Fitting a minibinder to a charged helical face of glutamyl-tRNA amidotransferase

This site on bacterial glutamyl-tRNA amidotransferase scatters a few leucines and a tyrosine among many charged and polar side chains. A binder has to cover the greasy spots while accommodating acids and bases that lie close together and are comfortable in water. Every structure and outcome here is a model's prediction, and none comes from an experiment.

Target sequence: MDVDGIGYGKMLRDDLKSALKEALKAGDSKKLSTLRLITAALKDRDIAARSKGNNDGINDDELLSMLQTMIKQRQESAKLYREGNRDELADAEEGEIITIRQFLPKQLDDAEVKEAIRTAMAETGAESVKDMGKVMGFLKEKYAGRMDFAAASASVKKLLLG

Starting binder: MSKQEAIEFYVAFRQAYRQLVANVSDDNIDEAISQVTFFMRQYRGLLDDDDISDSIREFARFQLDEMEEYRERLRERRRRRRR

This is the structural model for those sequences.
């Protein structure tokens, strides 16, 4: 393991700065607006972390969680807008999700998630729902930031019951 | 409140809240905290409305919880600000 401090969070902060410059040069106002929201959220979380003694700001897991929360909020907004026949607004929310995902590792598609779950169950020797924690622990360790673990948990439970 | 009225409220709220979050600074932190508190009161009022659907109620509670966490972070930021 690389312990010299080169990690996800440092690369993301640098990538965010570069993306902001590129969006400004391109005149991409929608992307720029989303990048500014990511920047504001990160600053807000870093300041709060420093007030609790974490002088370096939020760690990599917290940064991934922040981005996933931002995506979840937009997914819920888009769902509400579609239920109200406001498809244009839902599309705008989904466009923001695309921008935020640029800063996450590549997401597993449905088939890849299904295979990851089967691999996790095999590797942990899971036989029943009592083994849920082992399976989810394996998935979180190997696929941090690459899948929706709430949805995966439901799928794992269904497979262990079935 | 009807489903359509709740959606229209959320449209206006989302625009205003995003502007607030994007523009918060040490210079306007008291105003920002007051504005978040105002938005939270609006959502508490919505949660007290017995006529809203369960889906809208769940959505409103999610938003209120997120705003409460954000307001606490703003309060902590204010405490660390040099005066």
């Amino acid at each position: 393991m690389d312990v010299d401090g080169i990690g996800y969070g440092k690369m993301l902060r640098d990538d965010l700065k570069s993306a902001l410059k590129e969006a400004l040069k391109a005149g991409d106002s929608k992307k720029l607006s989303t990048l500014r929201l990511i920047t504001a959220a990160l600053k807000d979380r870093d300041i709060a972390a420093r007030s609790k003694g974490n002088n370096d700001g939020i760690n990599d897991d917290e940064l991934l969680s922040m981005l996933q929360t931002m995506i979840k909020q937009r997914q819920e907004s888009a769902k509400l807008y579609r239920e109200g026949n406001r498809d244009e607004l839902a599309d705008a929310e989904e466009g923001e999700i695309i921008t935020i995902r640029q800063f996450l590792p590549k997401q597993l598609d449905d088939a890849e998630v299904k295979e990851a779950i089967r691999t996790a169950m095999a590797e942990t020797g899971a036989e029943s729902v009592k083994d849920m924690g082992k399976v989810m622990g394996f998935l979180k360790e190997k696929y941090a930031g690459r899948m929706d673990f709430a949805a995966a948990s439901a799928s794992v439970k269904k497979l262990l019951l079935g | 409140m009807s489903k359509q009225e709740a959606i229209e409220f959320y449209v206006a709220f989302r625009q205003a809240y995003r502007q607030l979050v994007a523009n918060v600074s040490d210079d306007n932190i008291d105003e920002a905290i007051s504005q978040v508190t105002f938005f939270m009161r609006q959502y508490r009022g919505l949660l007290d409305d017995d006529d809203i659907s369960d889906s809208i109620r769940e959505f409103a509670r999610f938003q209120l919880d997120e705003m409460e966490e954000y307001r606490e972070r703003l309060r902590e930021r204010r405490r660390r600000r040099r005066r």

The 83-residue binder meets the target with its first and third helices. All substitutions are in the binder, and each mutant is built on and compared with the incumbent, the best design so far.

1. Is R80S tolerated without loss of affinity? Result: yes, predicted affinity is about unchanged. Late in helix 3, arginine hydrogen-bonds to the backbone of target R50 and rests against S51. Serine keeps the S51 contact and moves its hydrogen bond there. The starting design remains the incumbent.

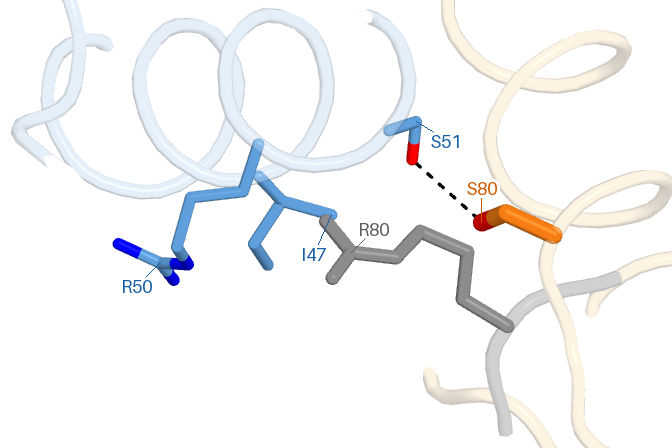
R80S beside target I47, R50 and S51, with the old side chain gray, the new one orange and target residues blue. Dashes in these pictures mark polar contacts in a single prediction; the text follows the consensus of the predictions, so the two can differ.

2. How does I7F+R18H+E66H+R73Q affect the favorability of binding? Result: it falls sharply in the prediction. In the incumbent, I7 covers target L80 and Y81, R18 pairs with target E93 and E96, and R73 pairs with target D44. The mutant cannot be placed reliably, so its contacts are unknown and no single substitution can be blamed.

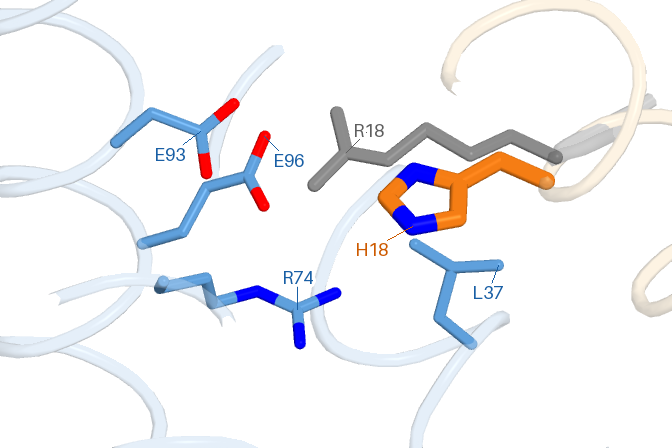
R18H with target L37, R74, E93 and E96.

3. Would R80K be a gain or a loss? Result: neither, by prediction. Lysine still leans on target S51 but gives up the hydrogen bond to the R50 backbone, which therefore seems dispensable.

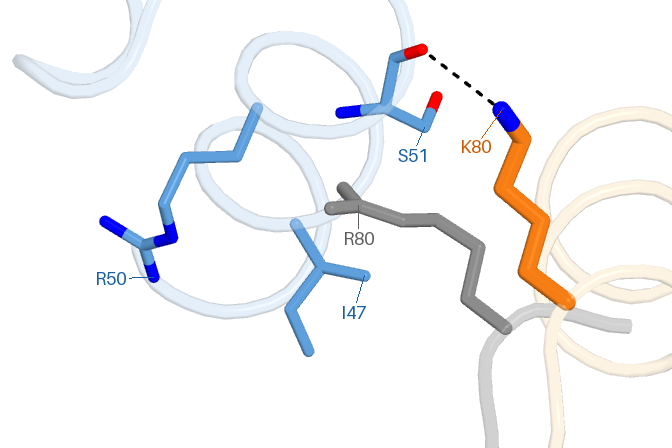
R80K with target I47, R50 and S51.

4. How does binding shift, if at all, with F59A+E66K+R73K+E76D? Result: predicted binding shifts far downward. Alanine largely uncovers target E76, S77 and L80, where F59 lay. Binder K73 loses the salt bridge to target D44 yet stays near the positive R45. Either loss could matter. Binder K66 picks up target T69, while binder D76 has no lasting partner.

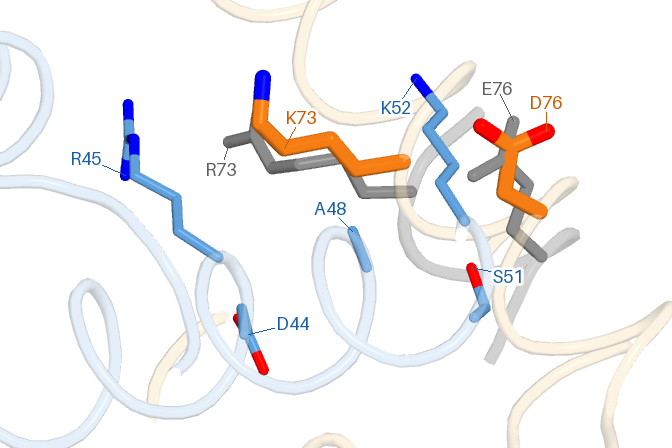
R73K and E76D with target D44, R45, A48, S51 and K52.

5. Does A22G hurt binding? Result: no, computed binding is essentially unchanged. This helix 1 alanine only grazes target A40, so glycine has little contact to lose.

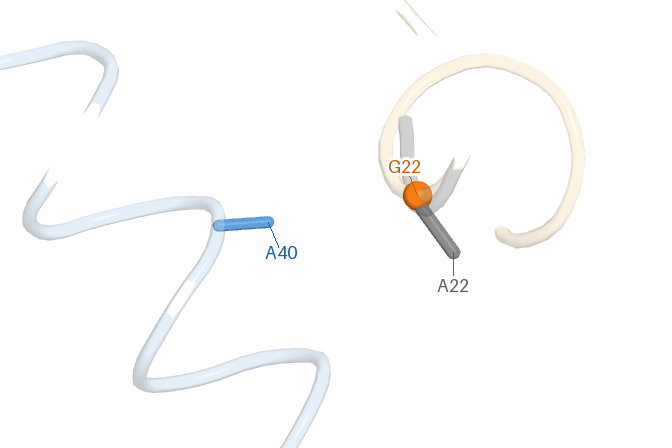
A22G with target A40.

6. Is S55K+F62Y+R73Y+R80Q tolerated without loss of affinity? Result: no, predicted affinity drops greatly. Binder Y62 leaves target K72 and Q73, and binder Y73 offers target D44 a hydrogen bond in place of a salt bridge. Binder K55 pairs with target E83 but approaches the like-charged K79, and binder Q80 only skims the surface. The cause could lie in several places.

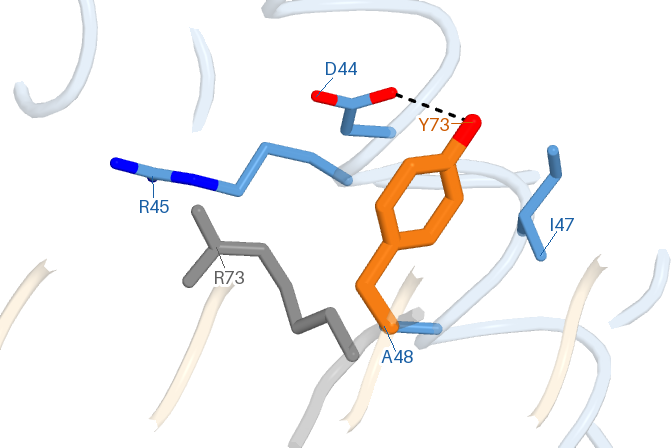
R73Y with target D44, R45, I47 and A48.

7. How does R80Q alone affect the favorability of binding? Result: it is predicted to be about the same. Glutamine touches and hydrogen-bonds to target S51, as serine did. This suggests that the previous mutant's loss depends on its other substitutions.

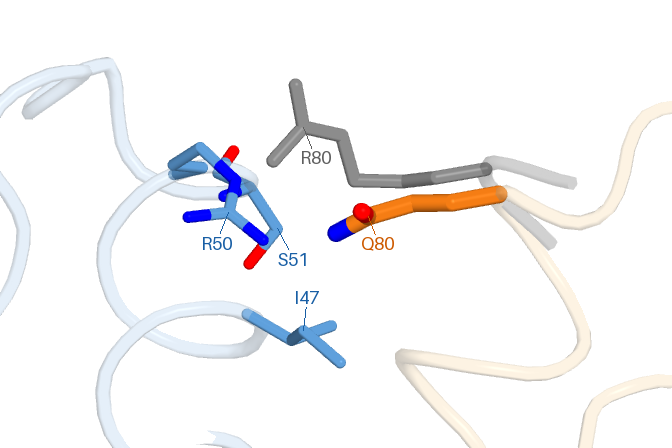
R80Q with target I47, R50 and S51.

8. Would R80E be a gain or a loss? Result: neither is predicted. Glutamate lies against target I47 and S51 without arginine's hydrogen bond. Even reversing the charge makes little difference, as might be expected at a solvent-exposed edge.

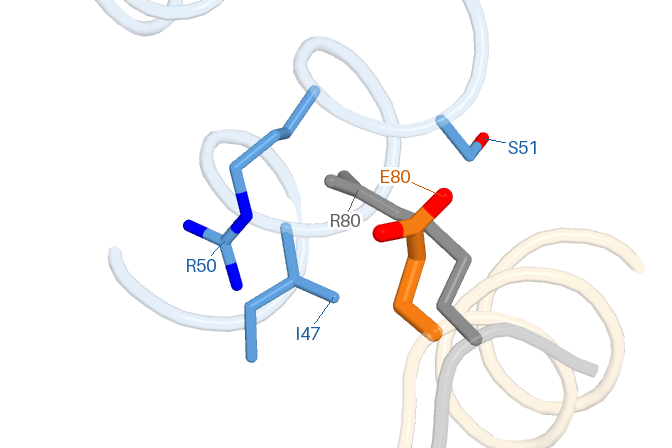
R80E with target I47, R50 and S51.

9. How does binding shift with K3M+R18H+F62M+R77Y? Result: it hardly shifts in the model. Binder H18 keeps target L37 but loses both salt bridges, perhaps offset by binder R14 reaching target E96. M3 moves from target E83 to L80 and G84, M62 moves to target E76, and Y77 retains target I47. R18H is thus tolerable in this company.

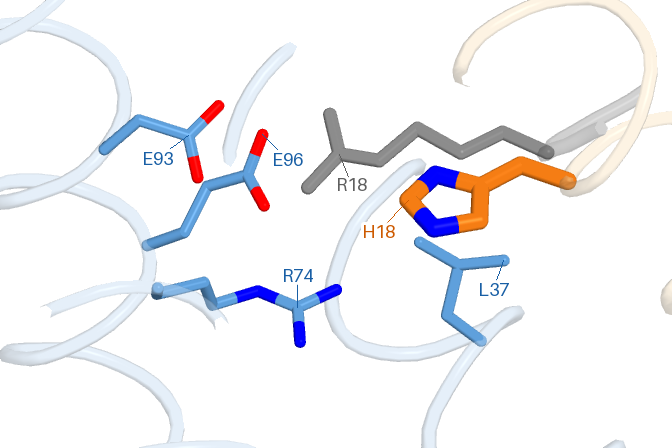
R18H with target L37, R74, E93 and E96.

10. Does Y10F+S25N+F59K+A60I hurt binding? Result: no, predicted binding is essentially level. F10 still covers target S77, L80 and Y81, while binder R14 supplies a hydrogen bond to S77 in place of the lost hydroxyl. K59 lays its long chain on target L80 and pairs with E83, plausibly compensating for the missing ring. Binder positions 25 and 60 stay off the interface.

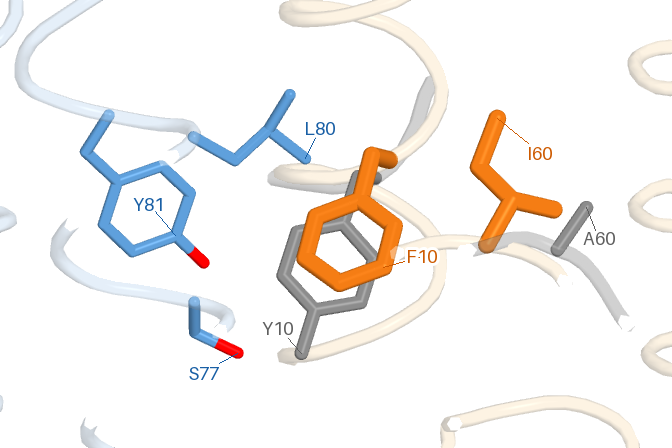
Y10F and A60I with target S77, L80 and Y81.

11. Is K3H+V11G+F62L+R77H tolerated without loss of affinity? Result: yes, with little change in predicted affinity. H3, G11 and L62 only brush target E83, Y81 and E76, respectively, while H77 holds on to target I47. New contacts from binder Q4 and I7 may make up for the thinner packing.

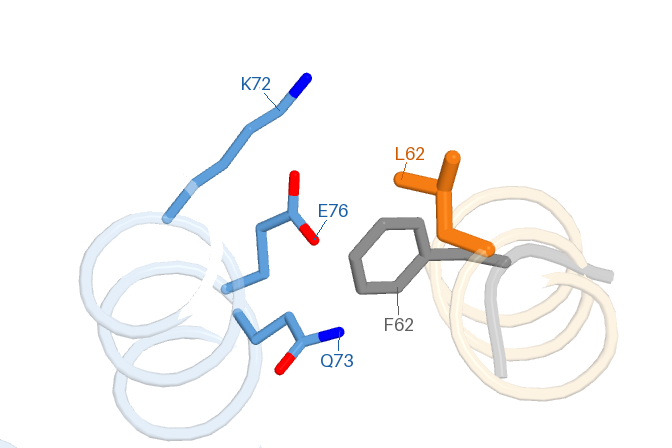
F62L with target K72, Q73 and E76.

12. How does I56T affect the favorability of binding? Result: it is computed to be largely unaffected. Both side chains sit just within reach of target L80, so the more polar threonine probably sacrifices little buried surface.

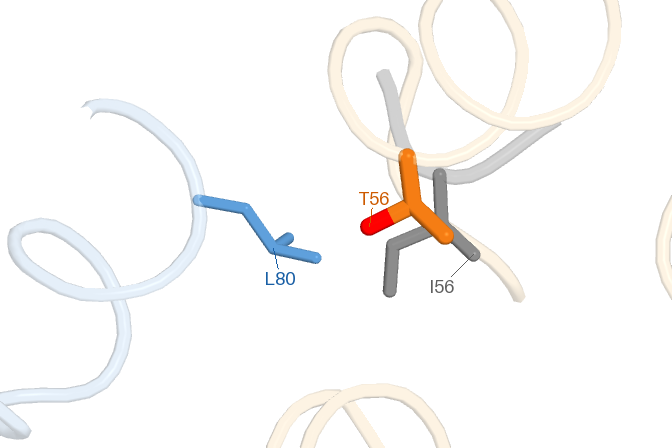
I56T with target L80.

13. Would R18K be a gain or a loss? Result: a predicted gain. Like arginine, lysine lies against target L37 and bridges to E93 and E96, with R74 nearby, so the local contacts do not explain the improvement. Farther along helix 1, K3 trades its backbone hydrogen bond for a salt bridge with target E83, and Q4 engages target G84. This mutant becomes the incumbent.

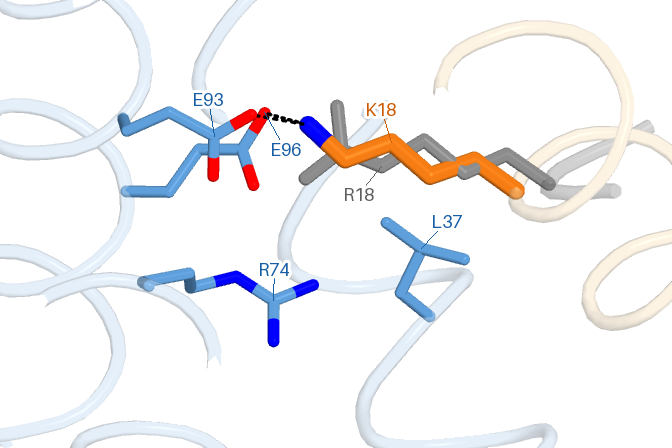
R18K with target L37, R74, E93 and E96.

14. How does binding shift with I7M+Q63K+R73Y+R80E? Result: the model shifts it steeply downward. Binder Y73 touches target R45 and A48 but abandons D44, and K63 loses glutamine's hydrogen bond to target Q73. M7 keeps target L80, although binder Q4 lets go of target G84. R80E was neutral alone on the starting design. Replacing R73 again accompanies a large loss, though never in isolation.

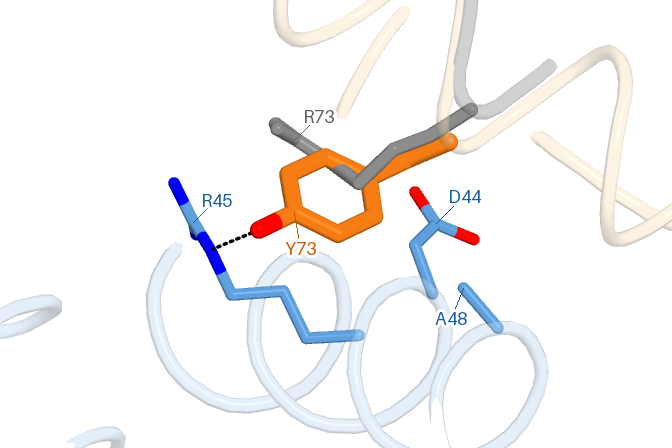
R73Y with target D44, R45 and A48.

15. Does V11A+R14F+A22V+F59S hurt binding? Result: no, it is predicted to help. F14 gives up a salt bridge to target E93, but removes a positive charge beside target R74 and lays a ring across Q73 and S77. V22 reaches target R36 and L37, while A11 retains target Y81. S59 hydrogen-bonds to target E76, and binder Q63 gains a bond to the backbone of target Q73. Better packing and less repulsion may both contribute, but the credit cannot be divided. All four substitutions join R18K in the incumbent.

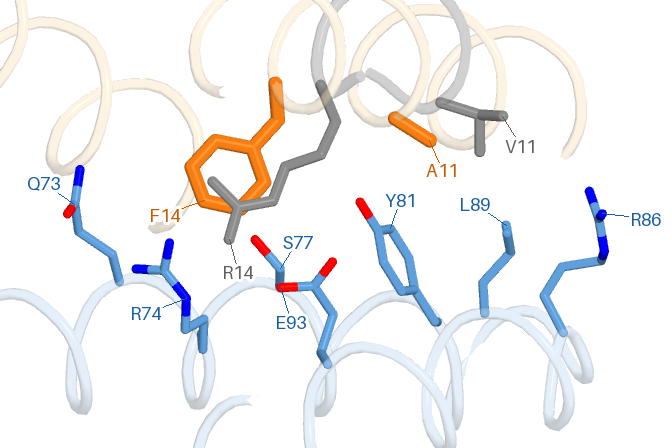
R14F and V11A with target Q73, R74, S77, Y81, R86, L89 and E93.

16. Is F14Y+S59K+Q63D+Y70L tolerated without loss of affinity? Result: no, predicted affinity declines. The shorter D63 loses glutamine's hydrogen bonds to target Q73 and S77, Y14 slips off target Q73, and L70 scarcely reaches target D44. K59 bonds to the backbone of target Q73, apparently too little compensation. The incumbent stays.

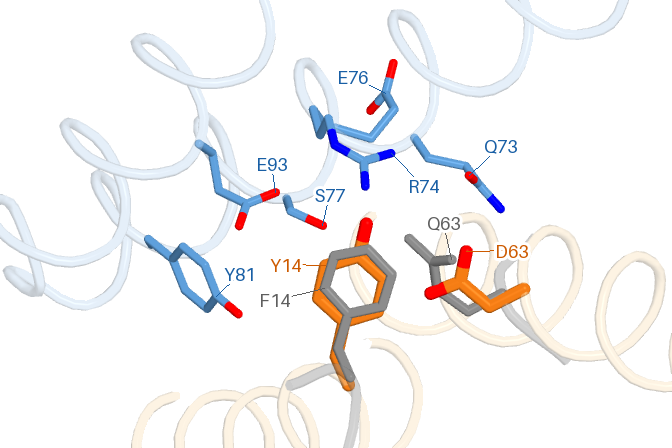
F14Y and Q63D with target Q73, R74, E76, S77, Y81 and E93.

17. How does K3L affect the favorability of binding? Result: it is about unchanged in the prediction. Leucine drops lysine's hydrogen bond to the backbone of target E83 and most of its packing there, suggesting that this contact contributes little. The incumbent keeps K3.

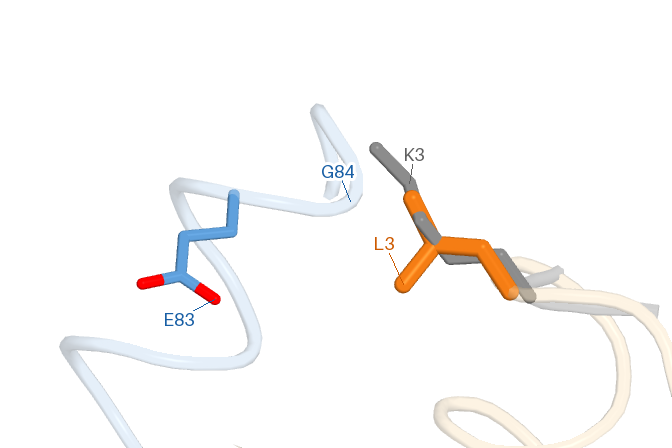
K3L with target E83 and G84.

The best design overall is mutant 15, carrying V11A+R14F+R18K+A22V+F59S. It is predicted to bind far better than the start, with a confidently modelled interface.

Final binder: MSKQEAIEFYAAFFQAYKQLVVNVSDDNIDEAISQVTFFMRQYRGLLDDDDISDSIRESARFQLDEMEEYRERLRERRRRRRR

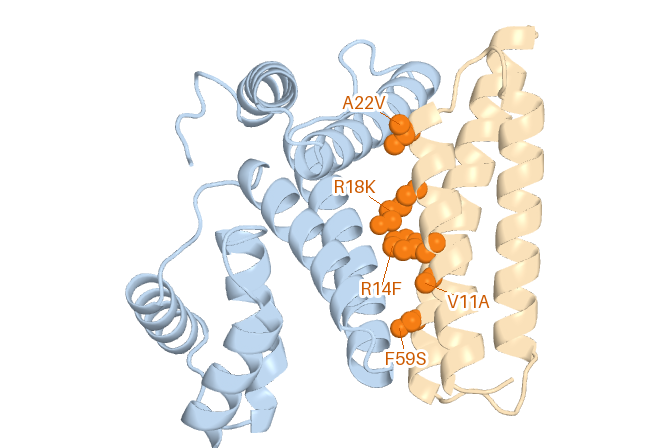
The final complex, with the target pale blue, the binder pale orange and side chains that differ from the start as orange spheres.

What does this target want? On helix 1, the predictions favor an aromatic ring at position 10 over target S77, L80 and Y81, with I7 and a small residue at 11 alongside. Lysine at 18, facing target E93 and E96, is the only substitution to improve predicted binding alone. F14 against target Q73 and S77 and V22 against R36 and L37 are favored as part of a group with A11 and S59.

On helix 3, the predictions favor hydrogen bonding from S59 to target E76 and from Q63 to target Q73 and S77, plus Y70 and R73 against target D44. They argue against replacing R73, since every mutant with a large loss does so, and against changing Q63 to lysine or aspartate, although both warnings rest on combined substitutions. Binder positions 3, 56 and especially 80 appear permissive, with no predicted gain from the single substitutions tried there.